# Fitting nanobody loops to ribosomal protein bS18

A surface rich in lysine and arginine is an awkward thing to grip. Those side chains are flexible and well hydrated, so a binder has to accommodate their charges while finding nonpolar surface to bury between them. That is the problem posed by bacterial small ribosomal subunit protein bS18. All structures and binding outcomes here are computed, with no experiment behind them.

Target sequence: MNKKSGRDSGLAMPKRRKSDPLVAAKIEFVDYKDVNLLRKFLSESGKILPARITGTSRTNQRMITKAIKRARAIGLLPFSGNS

Starting nanobody (VHH): QVQLQESGGGLVQAGGSLRLSCAASERTFSLYDMGWFRQGPGKEREFAAAIRWINRRTYYADSVKGRFTISRDNDKNTVYLQMNSLKPDDTAVYYCAALDGPSASGLRRPEGYDYWGQGTQVTVSS

Structure prediction before any mutation:
Amino acid sequence: MNKKSGRDSGLAMPKRRKSDPLVAAKIEFVDYKDVNLLRKFLSESGKILPARITGTSRTNQRMITKAIKRARAIGLLPFSGNS
Amino acid sequence: QVQLQESGGGLVQAGGSLRLSCAASERTFSLYDMGWFRQGPGKEREFAAAIRWINRRTYYADSVKGRFTISRDNDKNTVYLQMNSLKPDDTAVYYCAALDGPSASGLRRPEGYDYWGQGTQVTVSS
Repeated sequence: MNKKSGRDSGLAMPKRRKSDPLVAAKIEFVDYKDVNLLRKFLSESGKILPARITGTSRTNQRMITKAIKRARAIGLLPFSGNS
Repeated sequence: QVQLQESGGGLVQAGGSLRLSCAASERTFSLYDMGWFRQGPGKEREFAAAIRWINRRTYYADSVKGRFTISRDNDKNTVYLQMNSLKPDDTAVYYCAALDGPSASGLRRPEGYDYWGQGTQVTVSS
């Protein structure tokens, strides 16, 4: 029983599962124009929060980062939020 | 628009336990910070507990620390407050609150939250 006892595919009730916040919100792709969503992944100073802080998977972190950089490039988000 | 509905309140003997629940009507619940506040008779609404969406970090008022535990289930869009070792002074209406986005006021102040539930009564008899 050293491997998982039972399933971990979403049926494992009370299984400690740190879920990706985008997965939990059923967000499959990120629109770079969705400023309210993107802002949640910025620190107070406007820096992109690391995945270990937000719990975001590697794949979704890359997607969020790409969307934020696009938004910054066209003026939808500042490079420095509250400074 | 977020709607919050508290449940689980009631009458309990001192030393007992209750678990409060707050169901949210928001698909993106996993990206909200959540809090519990309480208001005793003739008193101002006061902070009890909060949980961030980031790393699920938790915060407690000194008066409840060690007795209350806040938790969340993002799959069920629900936040919980497990209240143990209840005292008569814990008697209050308990309110669930939600914050969408960064807070300038912080999580311990009512002004820091965007949405509020209707409250659930908790009464602790001696």

Numbering is sequential along each chain, with no antibody scheme applied. Target residues are labelled as such, and all others are the binder's. Each mutant is built on and compared with the reference, meaning the best design so far.

In the starting model, CDR1 lies against target P21, A25, K40 and F41. In CDR2, W53 touches target P21, K40, F41 and T54, while I54 and N55 meet target I53. In CDR3, D100 pairs with target K40.

## S30G/D100S/G101D

S30 rests against target P21 and hydrogen-bonds to its backbone. D100 makes a salt bridge with target K40, which G101 only grazes. Following these swaps, the binder is predicted to bind less tightly. No reliable pose emerges; losing the salt bridge is a plausible cause, but the swaps cannot be separated.

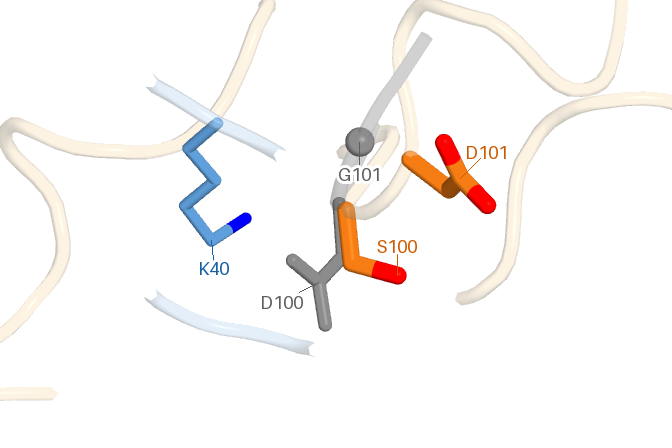
D100S and G101D near target K40, with old side chains gray, new ones orange and target residues blue. Only one of the repeated predictions is pictured each time, with dashes for its possible hydrogen bonds; the text goes by what most predictions agree on, which may be fewer bonds.

## R56D

R56 in CDR2 just brushes target S19. Predicted affinity for R56D is similar to the reference's, and the swap is not kept. The aspartate makes only glancing contact with target K18, so this position is probably too peripheral for a charge reversal to matter.

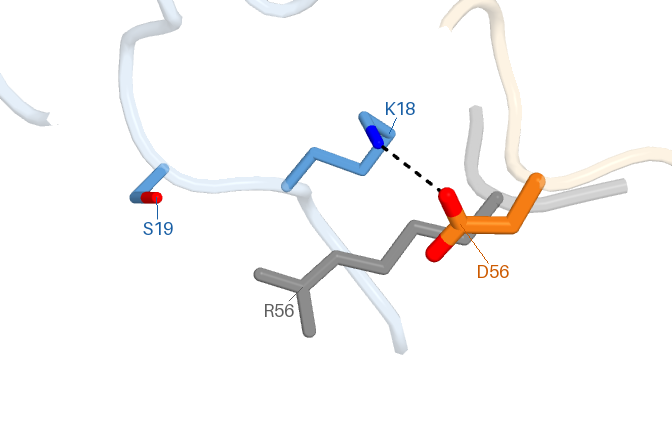
R56D beside target K18 and S19.

## R27K/S30R/G101R

R27 in CDR1 skims target A24 through I27, S30 bonds to the backbone of target P21, and G101 grazes target K40. By the model's reckoning, this mutant is a weaker binder than the reference. Its placement is uncertain, though adding bulky cations against a basic target could cause both crowding and repulsion.

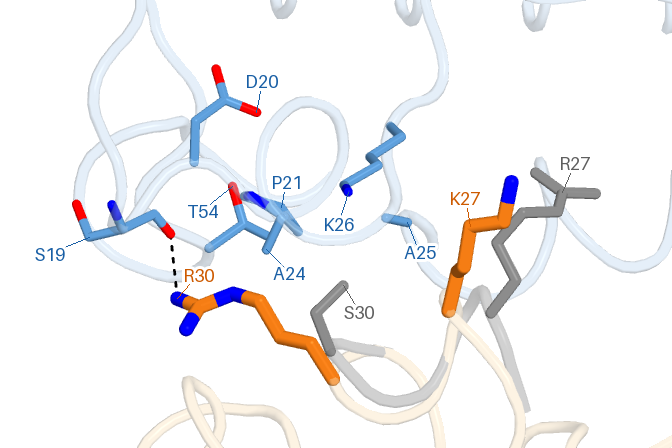
S30R and R27K with nearby target residues, including P21, A24, A25 and K26.

## L31P/G101F

L31 in CDR1 nestles against target P21, K40 and F41. It also makes a backbone hydrogen bond to target K40, which G101 lightly touches. With these swaps, binding is expected to weaken. The model cannot settle on a pose. Proline may distort the loop and give up leucine's packing, although the phenylalanine could also contribute.

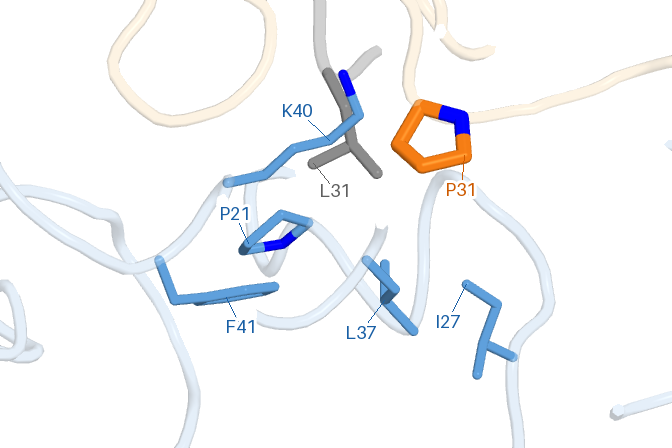
L31P among target P21, I27, L37, K40 and F41.

## R27K/I54P

R27 skims target A24 through I27, and I54 leans on target I53. Computed affinity for this pair is lower than the reference's. There is no dependable structure to explain why, but proline might disturb CDR2 right beside its backbone hydrogen bond to the target.

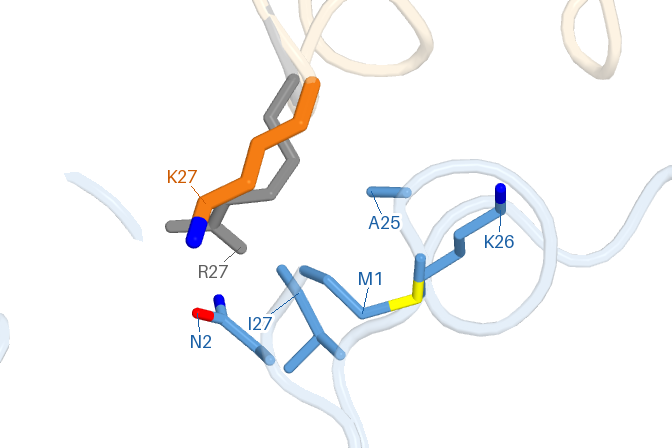
R27K with target M1, N2, A25, K26 and I27.

## N55E

N55 sits against target I53, and their backbones share a hydrogen bond. The model rates N55E a stronger binder, and it becomes the reference. Glutamate keeps the same contacts, so they do not explain the gain. General attraction between an added negative charge and a basic target is one possibility.

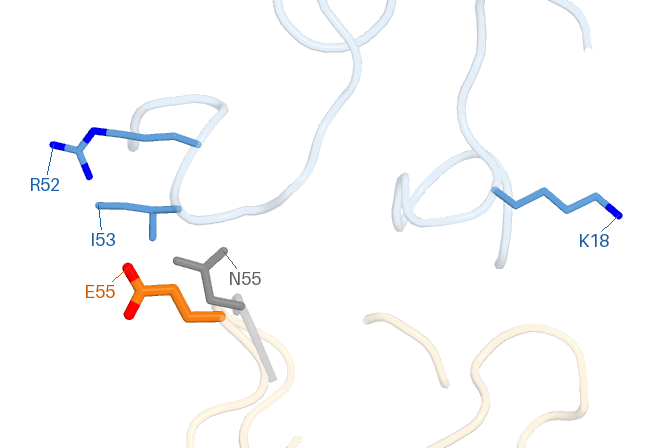
N55E near target K18, R52 and I53.

## S30N/G101V

S30 touches target P21 and bonds to its backbone, while G101 hardly reaches target K40. Following S30N/G101V, the binder is predicted to hold the target more tightly, and both swaps carry forward.

N30 keeps the hydrogen bond and now rests on target A24, while V101 reaches target N36 and R39. Nearby, L31 trades target F41 for target A25, D100 adds a backbone hydrogen bond to target K40, and P102 settles against that lysine. Modestly larger side chains seem to seat both loops better, though this mutant cannot divide the credit.

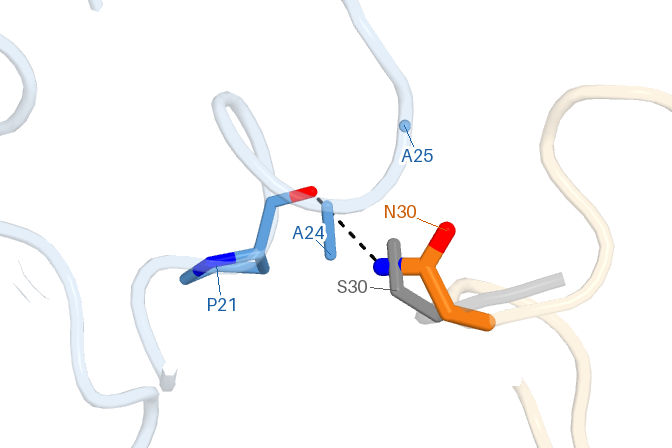
S30N beside target P21, A24 and A25.

## Y32H

Y32 in CDR1 has only marginal contact with target K40. Predicted affinity for Y32H is far lower than the reference's, and the complex has no trustworthy pose. So small a contact hardly explains the loss. The tyrosine may instead support the shape of the binder's own loops.

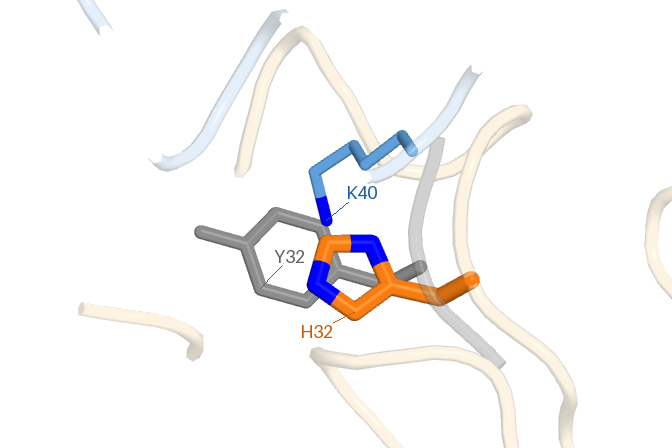
Y32H next to target K40.

## T28R/A104K/S105K

T28 in CDR1 touches target A25. In CDR3, A104 makes a backbone hydrogen bond to target E44, which S105 brushes. This mutant is modelled as a stronger binder, and all three swaps enter the reference.

R28 lies along target A25 and I27 and forms a salt bridge with target D34. K104 only grazes target S83, K105 has no lasting contact, and P102 loses its packing against target K40. Arginine suits its spot, with a long stem for the nonpolar residues and a charged tip for the acid, but its effect is not isolated from the lysines'.

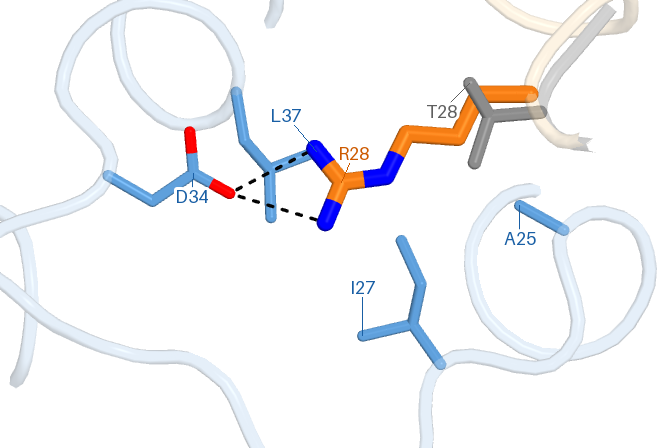
T28R with target A25, I27, D34 and L37.

## R28S/N30S

R28 spans target A25, I27 and D34, while N30 bonds to target P21 and touches target A24 and A25. With serine at both positions, binding is expected to be much weaker.

S28 makes no persistent contact, and S30 hydrogen-bonds to the backbones of target P21 and A25. L31 regains target F41, but V101 loses target R39. The extra hydrogen bond apparently cannot repay the lost packing and salt bridge.

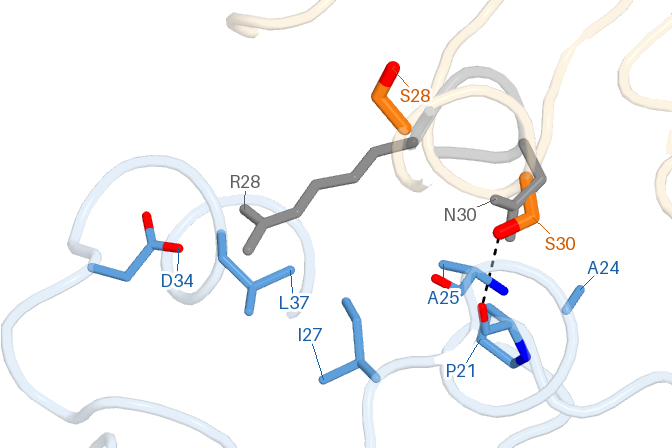
N30S and R28S with target residues including P21, A25, I27 and D34.

## L31Y/V101N/K104H

L31 contacts target P21 and K40, V101 rests on target N36 and R39, and K104 grazes target S83. The mutant's computed affinity falls far below the reference's. Its pose is unresolved. Tyrosine may be too large for the leucine site, and polar asparagine may replace valine poorly.

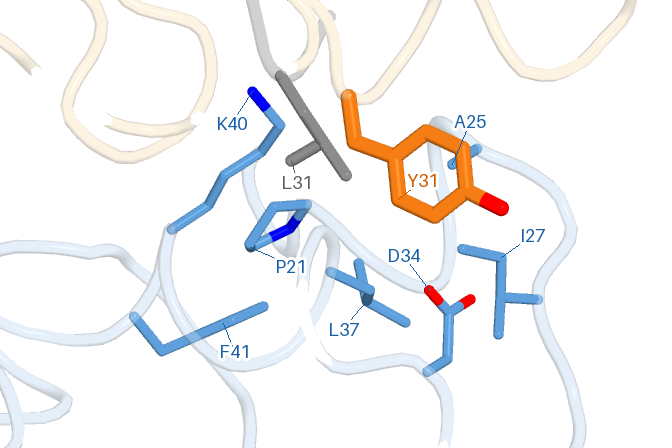
L31Y amid target residues including P21, L37, K40 and F41.

## S103T

S103 in CDR3 makes faint contact with target E44. By the model's reckoning, S103T binds about as well as the reference, which stays unchanged. Threonine touches the same residue just as lightly, so its extra methyl group probably has little to press against.

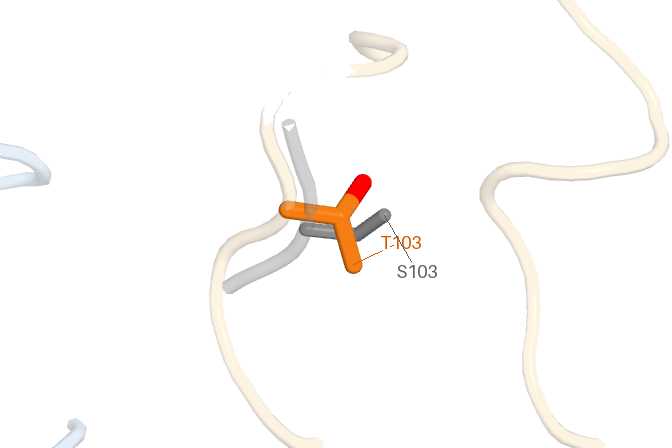
S103T, with no target residue close enough to be drawn.

## R28S/N30F/Y32L

R28 pairs with target D34, N30 bonds to target P21, and Y32 brushes target K40. Following these swaps, the binder is predicted to bind far less tightly. It cannot be placed with confidence. Each swap is suspect, since together they remove a charge, a hydrogen-bonding amide and a ring that may brace the loop.

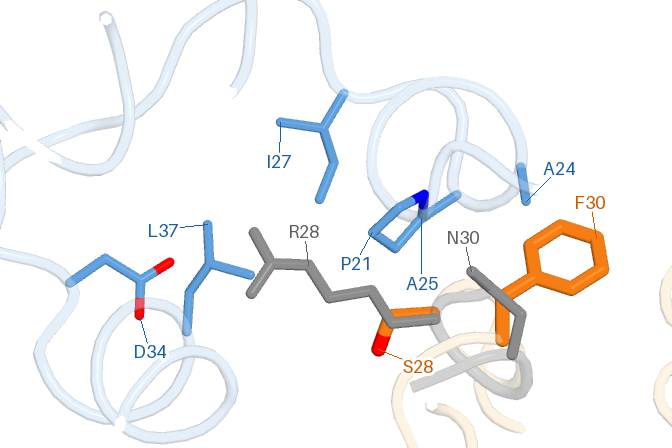
N30F and R28S near target residues including P21, A24, A25 and D34.

## L31Y/I54M/P102D

L31 sits against target P21 and K40, I54 meets target I53, and P102 skims target R39. Predicted affinity is much lower than the reference's, with no reliable geometry to inspect. Crowding by Y31 is again plausible, but methionine and aspartate also replace more constrained residues and might loosen the other loops.

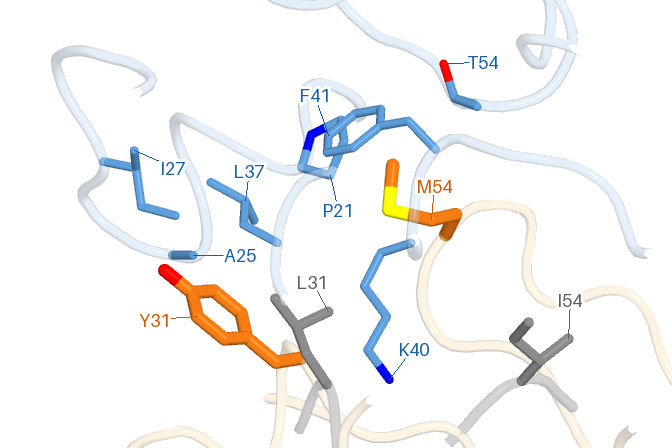
L31Y and I54M with target residues including P21, K40, F41 and T54.

## L31F/Y32P/K104R

L31 contacts target P21 and K40, while Y32 and K104 graze target K40 and S83, respectively. The model makes this a far weaker binder and finds no convincing pose. An aromatic ring at 31 may fit badly, although proline at 32 could be disruptive by itself.

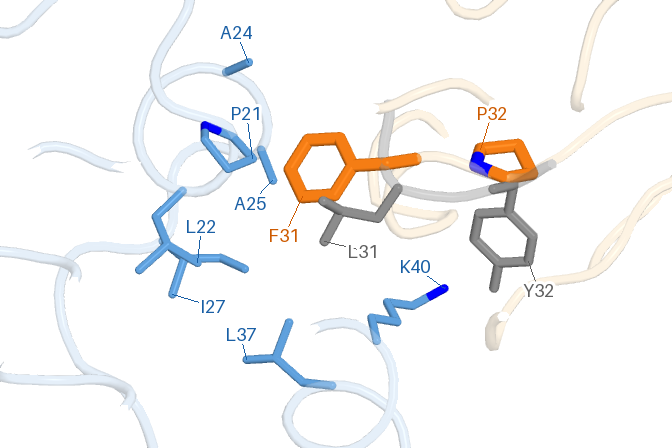
L31F and Y32P laid onto the earlier design's pose, near target residues including P21, L37 and K40.

## N30T/I54F/S103D

N30 bonds to target P21 and touches target A24 and A25. I54 leans on target I53, and S103 brushes target E44. After these swaps, binding is expected to be much looser.

T30 retains only target A24. F54 reaches target L49 as well as target I53, D103 grazes target R39, and P102 gains a backbone hydrogen bond to that arginine. New contacts evidently do not guarantee a better prediction. The lost hydrogen bond at 30 may outweigh them, or the phenylalanine may fit with strain.

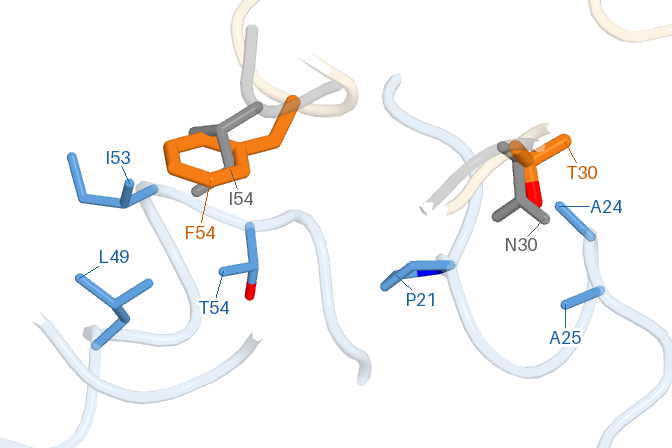
N30T and I54F with target P21, A24, A25, L49, I53 and T54.

## R28T/N30S/K104L

R28 spans target A25, I27 and D34, N30 engages target P21, A24 and A25, and K104 skims target S83. Computed affinity is far below the reference's.

T28 keeps only target A25, S30 touches and bonds to target P21 alone, and L104 finds no stable partner. L31 regains target F41, while V101 loses target N36 and R39. The likely cost is the missing salt bridge together with reduced packing in CDR1 and CDR3.

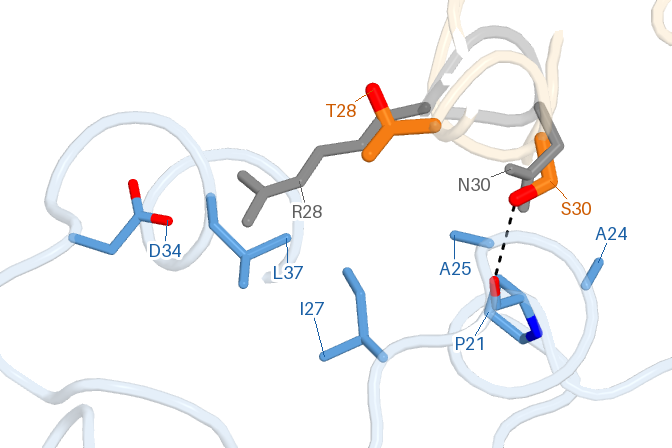
N30S and R28T beside target residues including P21, A25, I27 and D34.

## Y32W

Y32 only just reaches target K40. The model judges Y32W a weaker binder than the reference. Tryptophan makes the same marginal contact, so the interface offers no explanation. The penalty is milder than histidine's, which may mean that a large aromatic partly fills a structural role better suited to tyrosine.

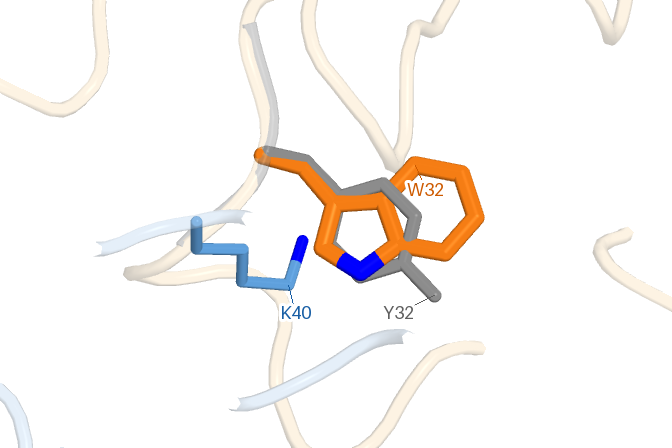
Y32W next to target K40.

## N30S

N30 bonds to the backbone of target P21 and rests against target A24 and A25. Following N30S, the binder is predicted to bind less tightly.

Serine keeps the hydrogen bond but shifts its packing to target P21. L31 regains target F41, and V101 loses target N36 and R39 even though CDR3 is unedited. This single swap suggests that asparagine helps set how the whole binder sits. The drop is smaller than when R28 is also replaced, consistent with a contribution from the arginine.

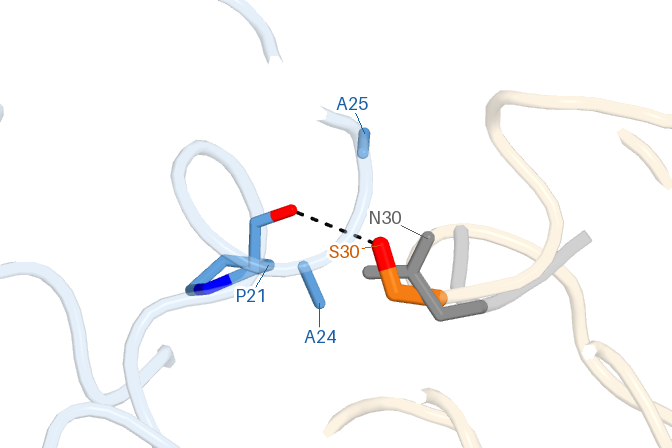
N30S beside target P21, A24 and A25.

## The best design and what the predictions favor

The overall best is T28R/S30N/N55E/G101V/A104K/S105K. It is predicted to bind far better than the starting nanobody, with moderate confidence in the modelled interface.

Final sequence: QVQLQESGGGLVQAGGSLRLSCAASERRFNLYDMGWFRQGPGKEREFAAAIRWIERRTYYADSVKGRFTISRDNDKNTVYLQMNSLKPDDTAVYYCAALDVPSKKGLRRPEGYDYWGQGTQVTVSS

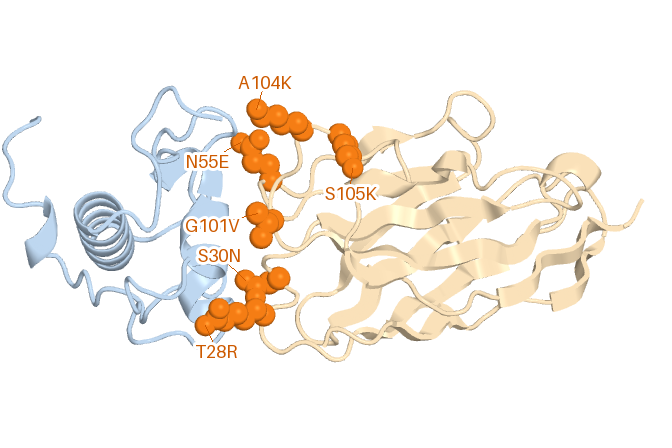
The final complex, with the target pale blue, the binder pale orange and side chains that differ from the start as orange spheres.

In CDR1, the predictions favor a long cation at 28, where arginine crosses target A25 and I27 to reach target D34. At 30 they favor asparagine, which combines a hydrogen bond to target P21 with packing against target A24 and A25. Leucine suits 31, against target P21 and K40, and tyrosine is preferred at 32 despite its minimal contact.

In CDR2, the nonpolar W53 and I54 carry the contacts, although W53 is never varied. Glutamate is favored over asparagine at 55, for reasons the contacts leave open. In CDR3, the favored design has acidic D100 paired with target K40 and compact, nonpolar V101 against target N36 and R39. The lysines at 104 and 105 have no demonstrated role of their own.

The predictions argue against shortening R28 or replacing N30 or Y32. They also disfavor mutants with aromatics or proline at 31, replacements for I54, or loss of D100, though that evidence comes only from combined swaps.